The target is the cation transport regulator from Alphaproteobacteria.

Target sequence: MPYNSIGELPPSVGDHLPIHAQEIYRAAFNNAWEEYADRGRVREQIAHRVAWAAVKRLYVKQRDEWIPRA

Starting minibinder: SEIEALVVAIEQMSPEELRKFIEELKEEAKGYSESFRKSVELFASYSPEELKNPEVLKKLLRKFAKSGDLGDFMYLVYDFIDANQ

Backbone model:
């Protein structure tokens, strides 16, 4: 399992997201990581891409901040 | 690592896609901090061929991590890929 808690997220992800968005990122990353287990070298890239897409469904990036969508 | 994942992401862009990404990145950076704008200027100072070299790209991304700019850069890379897939 790649991230067992939000504290294990890379600082580049965890330091810039609200706590709830970090939970969304972690869950989506882990699910995609398992789903794409046979993709070899691109597996992690796909998992990060899916995780960011999941965060974007509930948050919007405004300048330097992630703000919940209405 | 997230840096190695970014190297793969940039590697998968065609030269034309990478040029388009650089132009969009420069425009998006105008709404970001001065630190991020400077990081983007540094990124854009390299040719697409240079940015495809993993050693060059990794060194640059480590600088972004140290300046706190890697997270915004990661988001913009993946946002671009989603928009152009």
């Amino acid at each position: 399992m790649p991230y067992n808690s939000i504290g294990e997220l890379p600082p580049s992800v965890g330091d810039h997201l609200p706590i709830h968005a970090q939970e969304i990122y972690r869950a989506a990353f882990n699910n995609a990581w398992e789903e794409y287990a046979d993709r070899g070298r691109v597996r992690e890239q796909i998992a990060h891409r899916v995780a960011w897409a999941a965060v974007k469904r509930l948050y919007v990036k405004q300048r330097d901040e992630w703000i919940p969508r209405a | 690592s997230e840096i190695e994942a970014l190297v793969v992401a940039i590697e998968q862009m065609s030269p034309e896609e990478l040029r388009k990404f650089i132009e969009e990145l420069k425009e998006e950076a105008k709404g970001y901090s001065e630190s991020f704008r400077k990081s983007v200027e540094l990124f854009a100072s390299y040719s697409p061929e240079e940015l495809k070299n993993p050693e060059v790209l990794k060194k640059l991304l480590r600088k972004f991590a140290k300046s706190g700019d890697l997270g915004d850069f990661m988001y913009l890379v993946y946002d671009f890929i989603d928009a152009n897939q």

All structures and binding effects here are computed rather than measured.

## Variant 1: S1R and Y32F

What S1R and Y32F produce is weaker predicted binding, so the starting design remains the parent. The binder's N-terminal S1 makes a backbone hydrogen bond with target E44, whereas arginine only grazes that residue. In a binder loop, F32 settles against target K61, but binder Y75 loses its contact with the same lysine. Either loss could account for the decline.

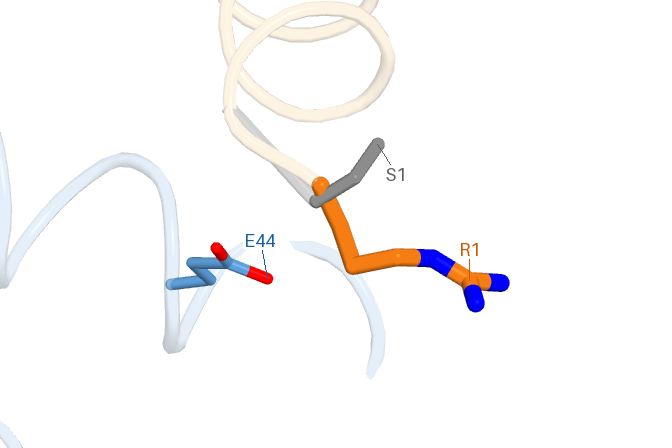
S1R beside target E44, with the old side chain in gray, the new one in orange and the target in blue. Throughout, dashed lines are the polar contacts of just the one model drawn; some don't hold up in repeat predictions, and the text doesn't count them.

## Variant 2: A9N and Y78Q

The A9N and Y78Q mutant is predicted to be strongly affinity-reducing and is dropped. In the parent, A9 on helix 1 touches target Q45, and Y78 on helix 6 lies across target Q45, H48, R49 and W52. The variant cannot be placed reliably on the target. Losing that broad aromatic surface is a plausible cause, though A9N may contribute.

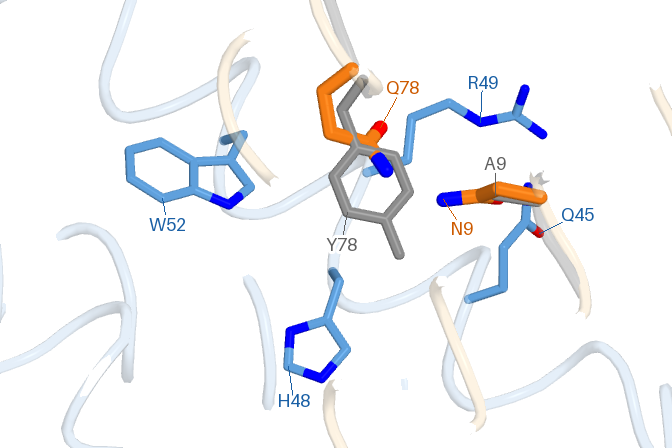
Y78Q and A9N with target Q45, H48, R49 and W52.

## Variant 3: E11N and S33R

Relative to the parent, E11N and S33R seem to leave modelled complex formation about the same, and neither is kept. Asparagine gives up the salt bridge from binder E11 to target R41. Meanwhile, loop position 33, previously without a steady partner, gains a salt bridge and a backbone hydrogen bond to target D64. Neighboring binder Y32 also engages more, while binder V8 and Y75 lose some packing. Gains and losses may simply cancel.

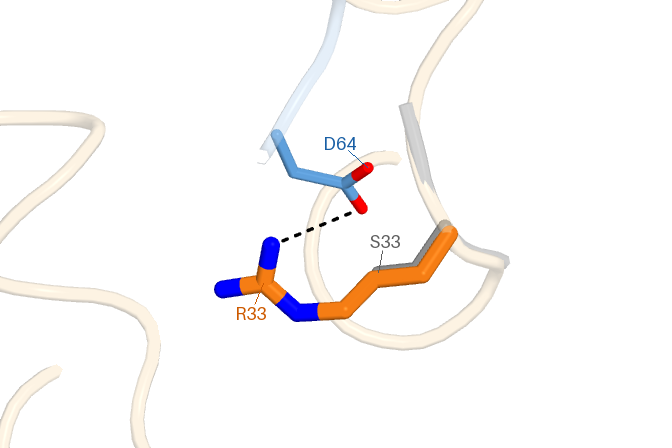
S33R with target D64.

## Variant 4: V8D and S33H

With V8D and S33H, the binder is expected to hold the target less tightly, so the parent stays. Binder V8 rests against target V42 and Q45, and aspartate trades that packing for a salt bridge to target R41. Binder H33 adds a hydrogen bond to target D64. Exposed polar pairs compete with water, so these additions may not repay the lost nonpolar contact.

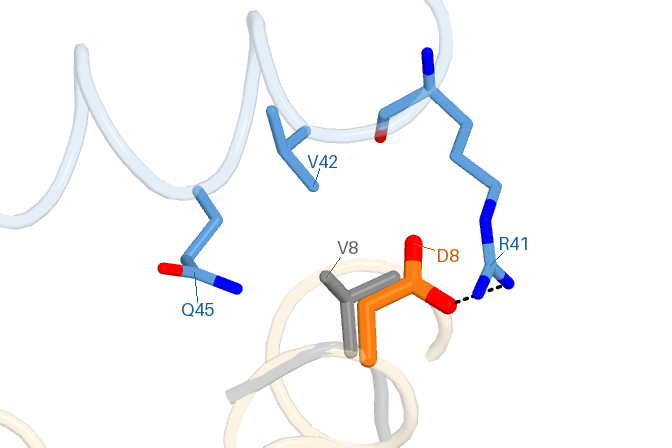
V8D with target R41, V42 and Q45.

## Variant 5: G71Y and Y78E

G71Y and Y78E produce weaker computed binding and are discarded. On helix 6, G71 only brushes target S12, while tyrosine reaches target S12, H16 and K61 and hydrogen-bonds to W66. Binder E78 forms a salt bridge with target R49 and still touches W52, but no longer covers Q45 or H48. The salt bridge from binder D72 to target K61 also disappears. The new contacts apparently cannot make up for the ones displaced.

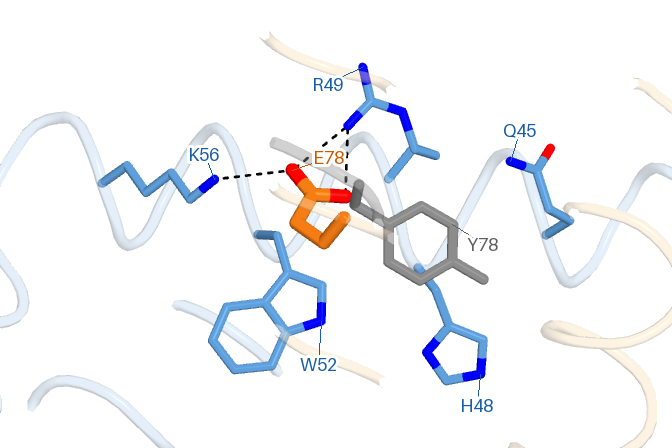
Y78E with target Q45, H48, R49, W52 and K56.

## Variant 6: Y75F and D82W

The Y75F and D82W mutant comes out roughly affinity-neutral in the prediction and is not carried forward. On helix 6, F75 keeps the tyrosine's contacts with target K56 and W66 and exchanges K61 for W52. Binder D82 pairs with target R49, whereas tryptophan finds no lasting partner. Either that salt bridge is dispensable here, or F75 compensates for it.

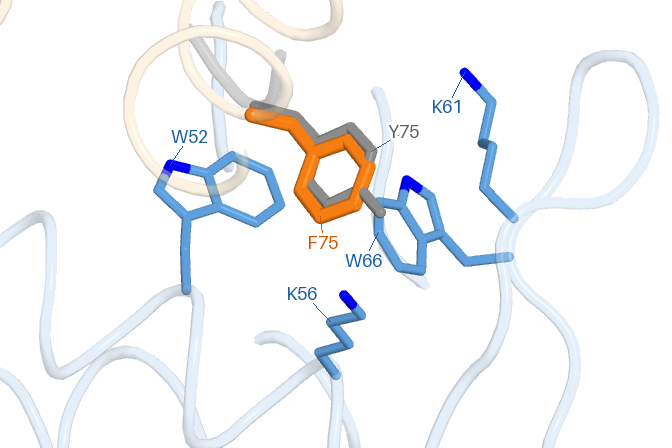
Y75F with target W52, K56, K61 and W66.

## Variant 7: V8E and I81E

Relative to the parent, V8E and I81E seem to disfavor the modelled complex, and both are dropped. Binder E8 retains the valine's contacts with target V42 and Q45 and adds a salt bridge to R41. Binder E81 lies against target R49 as isoleucine does, adding a salt bridge there and a hydrogen bond to Q45. These contacts do not explain the decline. One possibility is the cost of stripping water from the new carboxylates.

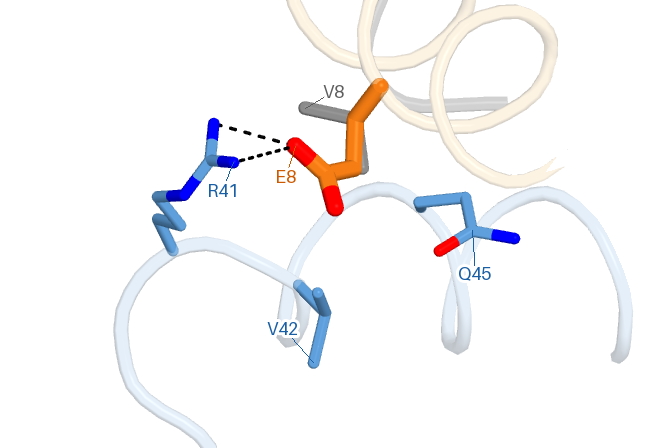
V8E with target R41, V42 and Q45.

## Variant 8: S1G and Y75Q

With S1G and Y75Q, the binder is predicted to bind more tightly, and this variant becomes the parent. Glycine preserves the backbone hydrogen bond to target E44. Binder Q75 stays against target K56 and W66, exchanges K61 for W52, and gains a hydrogen bond to K56, while binder D72 now lies against target K61. Glutamine plausibly suits this spot because it can contact the tryptophans while offering the lysine an acceptor, but its effect cannot be separated from that of S1G.

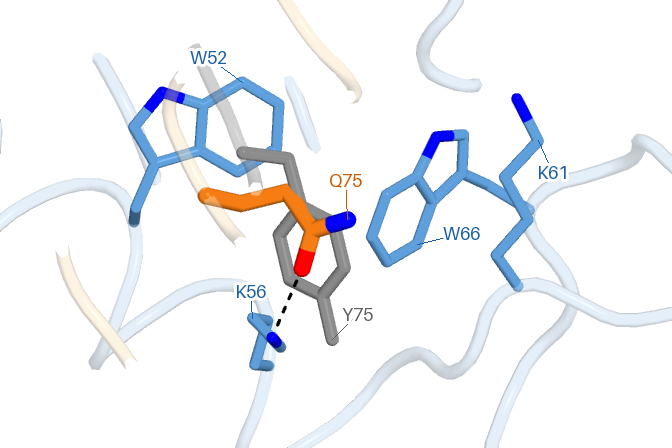
Y75Q with target W52, K56, K61 and W66.

## Variant 9: E2M and D79Y

What E2M and D79Y produce is much weaker predicted binding, so neither is kept. In the parent, E2 on helix 1 touches target P10 and hydrogen-bonds to target S12, while D79 on helix 6 forms a salt bridge with target K56. No dependable binding arrangement emerges for the variant. At least one of these acidic side chains probably matters, or its bulkier replacement fits poorly.

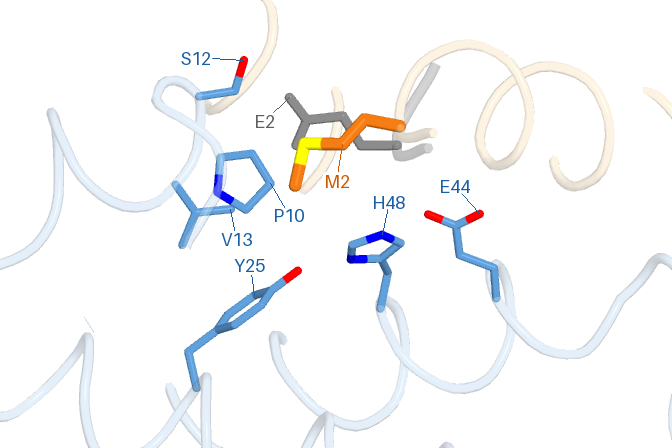
E2M with nearby target residues, including P10, S12, E44 and H48.

## Variant 10: L70F and Q75F

The L70F and Q75F mutant is classed as affinity-reducing by the computation, and the parent stands. Binder position 70 touches target S12 with either side chain. F75 still meets target W52, K56 and W66, but cannot make the glutamine's hydrogen bond to K56, and binder D72 loses its packing against target K61. This fits a preference for an amide at 75, although L70F could share the blame.

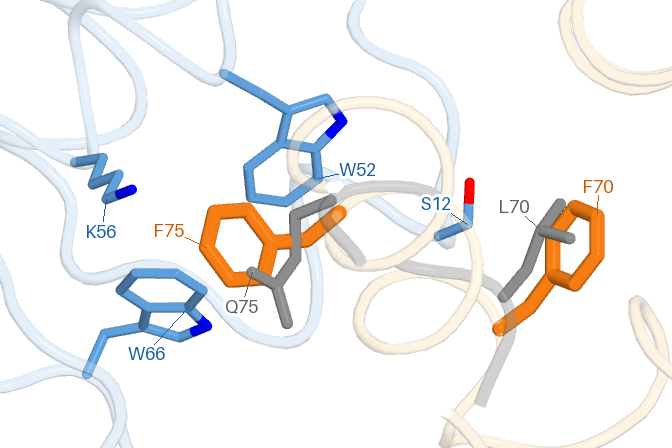
Q75F and L70F with target S12, W52, K56 and W66.

## Variant 11: E11Y and M74F

Relative to the parent, E11Y and M74F are predicted to strongly disfavor complex formation and are discarded. The parent's E11 pairs with target R41, and its M74 nestles against target H48 and W52. The variant's placement is too uncertain to read contacts from. Since the R41 salt bridge is lost without net harm in variant 3, suspicion leans toward a rigid ring replacing flexible methionine, though S33R may mask a cost in that earlier case.

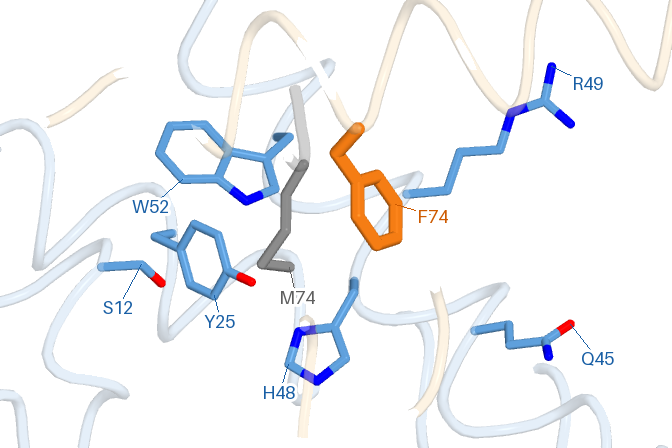
M74F with nearby target residues, including H48 and W52.

## Variant 12: D72L and Q75I

With D72L and Q75I, the binder is expected to bind far less tightly, so the parent is unchanged. Both substitutions put nonpolar groups on helix 6 where polar ones meet target lysines: D72 forms a salt bridge with K61, and Q75 a hydrogen bond with K56. The variant yields no trustworthy complex, perhaps because neither replacement can satisfy a charged amino group.

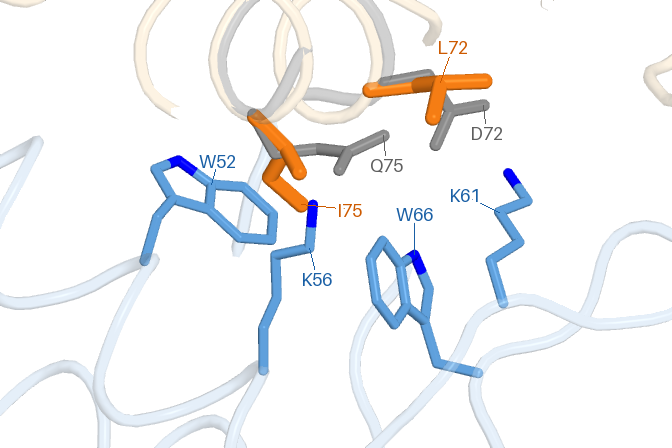
Q75I and D72L, laid onto the parent's pose, with target W52, K56, K61 and W66.

## Variant 13: Q12G and Y78F

Q12G and Y78F produce much tighter predicted binding, and both pass into the new parent. Binder Q12, on helix 1, only skims target V42 and Q45 at this stage, and glycine makes no stable contact. F78 covers target Q45, H48, R49 and W52 just as tyrosine does, so the contacts do not explain such a large gain. Removing the hydroxyl might make the ring cheaper to bury, or removing the glutamine might let helix 1 sit more comfortably.

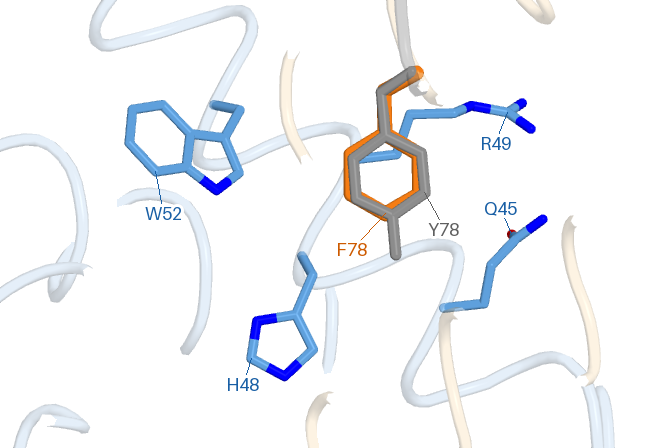
Y78F with target Q45, H48, R49 and W52.

## Variant 14: G1S and Q75Y

The G1S and Q75Y mutant is computed to be strongly affinity-reducing and is dropped. Both substitutions restore starting residues. Position 1 keeps its backbone hydrogen bond to target E44. Y75 adds target K61 to the glutamine's contacts but lacks the hydrogen bond to K56, and binder D72 and M74 lose packing against target K61 and H48, respectively. The larger ring may unsettle its neighbors, though positions 1 and 75 again change together.

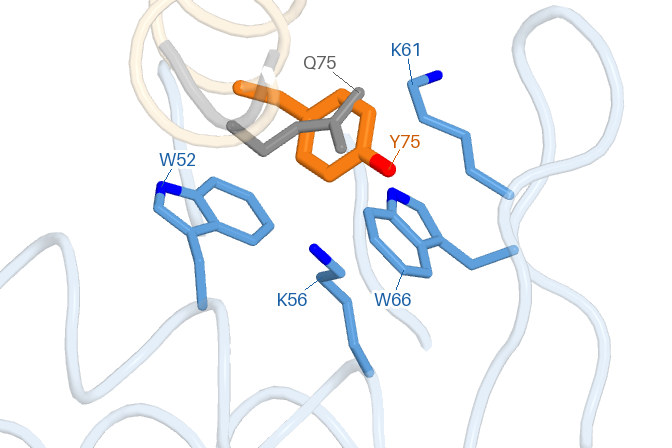
Q75Y with target W52, K56, K61 and W66.

## Variant 15: E2L and D82M

Relative to the parent, E2L and D82M seem to sharply disfavor the modelled complex, and neither is retained. Binder L2 touches target H48, abandoning the glutamate's contact with P10 and hydrogen bond to S12. Binder M82 lies against target R49 but cannot replace the aspartate's salt bridge. Variant 6 tolerates losing that bridge, which points tentatively to position 2, although the backgrounds and replacements differ.

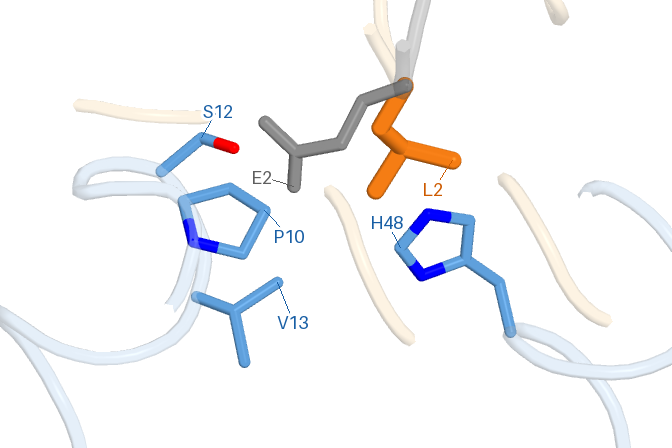
E2L with target P10, S12, V13 and H48.

## Variant 16: D72H and D82M

With D72H and D82M, the binder is predicted to hold the target far more weakly, and the parent stays. The substitutions remove the binder carboxylates that pair with target K61 and R49, and the variant has no reliable docked position. Lost charge complementarity along helix 6 is a reasonable reading, but neither substitution is tested alone.

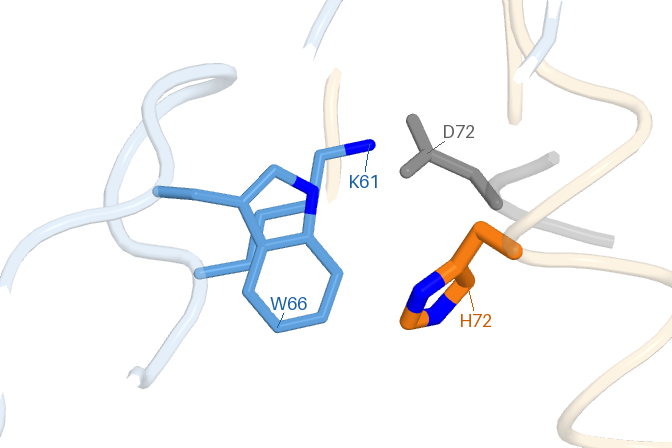
D72H with target K61 and W66.

## Variant 17: V8L and F78Y

What V8L and F78Y produce is weaker computed binding, so both are set aside. Leucine keeps the valine's contact with target V42 and also reaches R41. Tyrosine meets target Q45, H48, R49 and W52, as phenylalanine does. No lost contact accounts for the result. It agrees with the idea that a hydroxyl at 78 carries a cost, but the larger side chain at 8 could also be responsible.

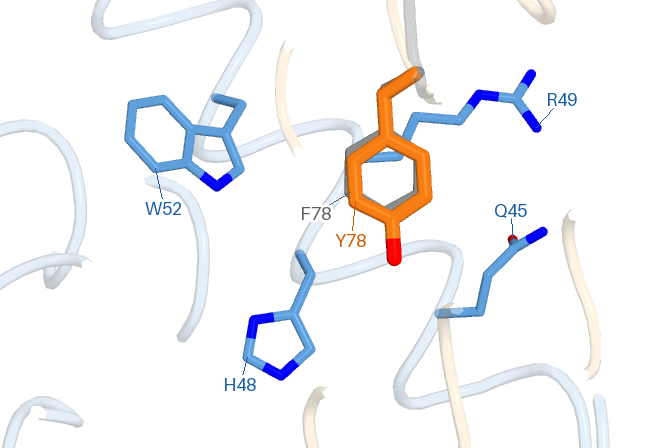
F78Y with target Q45, H48, R49 and W52.

## Variant 18: F78T and I81D

The F78T and I81D mutant is predicted to be strongly affinity-reducing and is not kept. Threonine is probably too small to span target Q45, H48, R49 and W52 as binder F78 does, and aspartate removes the nonpolar surface that binder I81 lays against R49. With no credible complex to inspect, this remains an inference, but it matches the other variants that remove the ring at 78 or put an acid at 81.

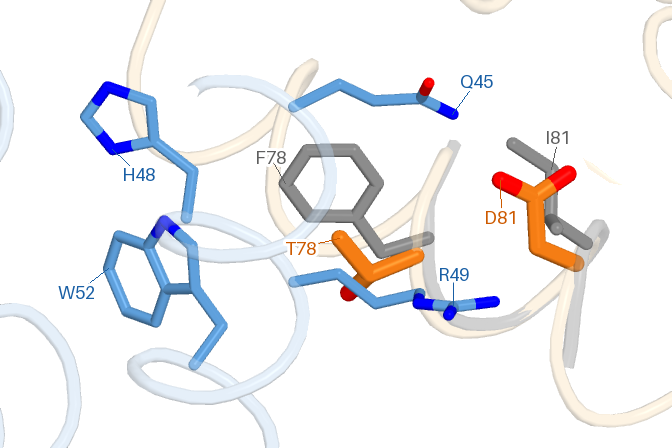
F78T and I81D with target Q45, H48, R49 and W52.

## The final design and what the predictions favor

The best design is variant 13, which carries S1G, Q12G, Y75Q and Y78F and is predicted to bind far better than the start, with a confidently modelled interface.

Final sequence: GEIEALVVAIEGMSPEELRKFIEELKEEAKGYSESFRKSVELFASYSPEELKNPEVLKKLLRKFAKSGDLGDFMQLVFDFIDANQ

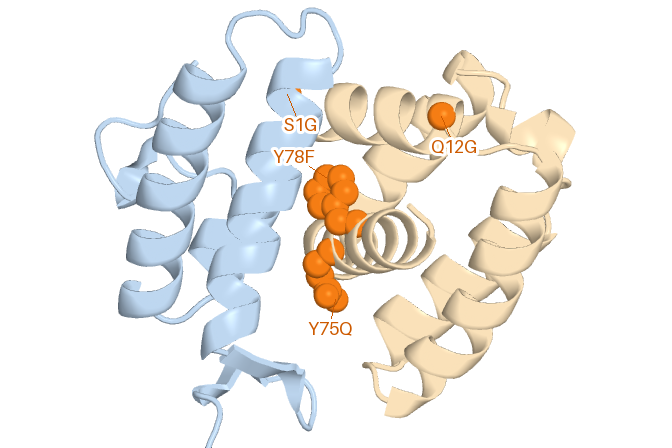
The whole final complex, with the target in pale blue, the binder in pale orange and the side chains that differ from the start as orange spheres.

Every variant changes a pair of residues, so preferences at single positions are inferences. On binder helix 6, the predictions favor an aromatic ring at 78 across target Q45, H48, R49 and W52, with phenylalanine doing best alongside G12. Nonpolar side chains flank it: M74 against target H48 and W52, and I81 against target R49. At 75, they favor glutamine, which contacts target W52 and W66 while hydrogen-bonding to K56. Binder D72, D79 and D82 complement target K61, K56 and R49, respectively, with the evidence most mixed for D82.

At the binder's N-terminus and along helix 1, the favored design has G1 hydrogen-bonded through the backbone to target E44, and E2 meeting target P10 and S12. Small nonpolar A5, V8 and A9 sit against target V42 and Q45, and E11 makes a possibly replaceable salt bridge to target R41.

The predictions argue against removing the ring at 78, replacing the acids at 2, 72 or 79, exchanging Q75 for a hydrophobic or aromatic residue, and introducing acids at 8 or 81. Although this face of the target is rich in lysine and arginine, extra salt bridges do not reliably improve predicted binding. The favored pattern is a nonpolar center with well-placed polar partners around it.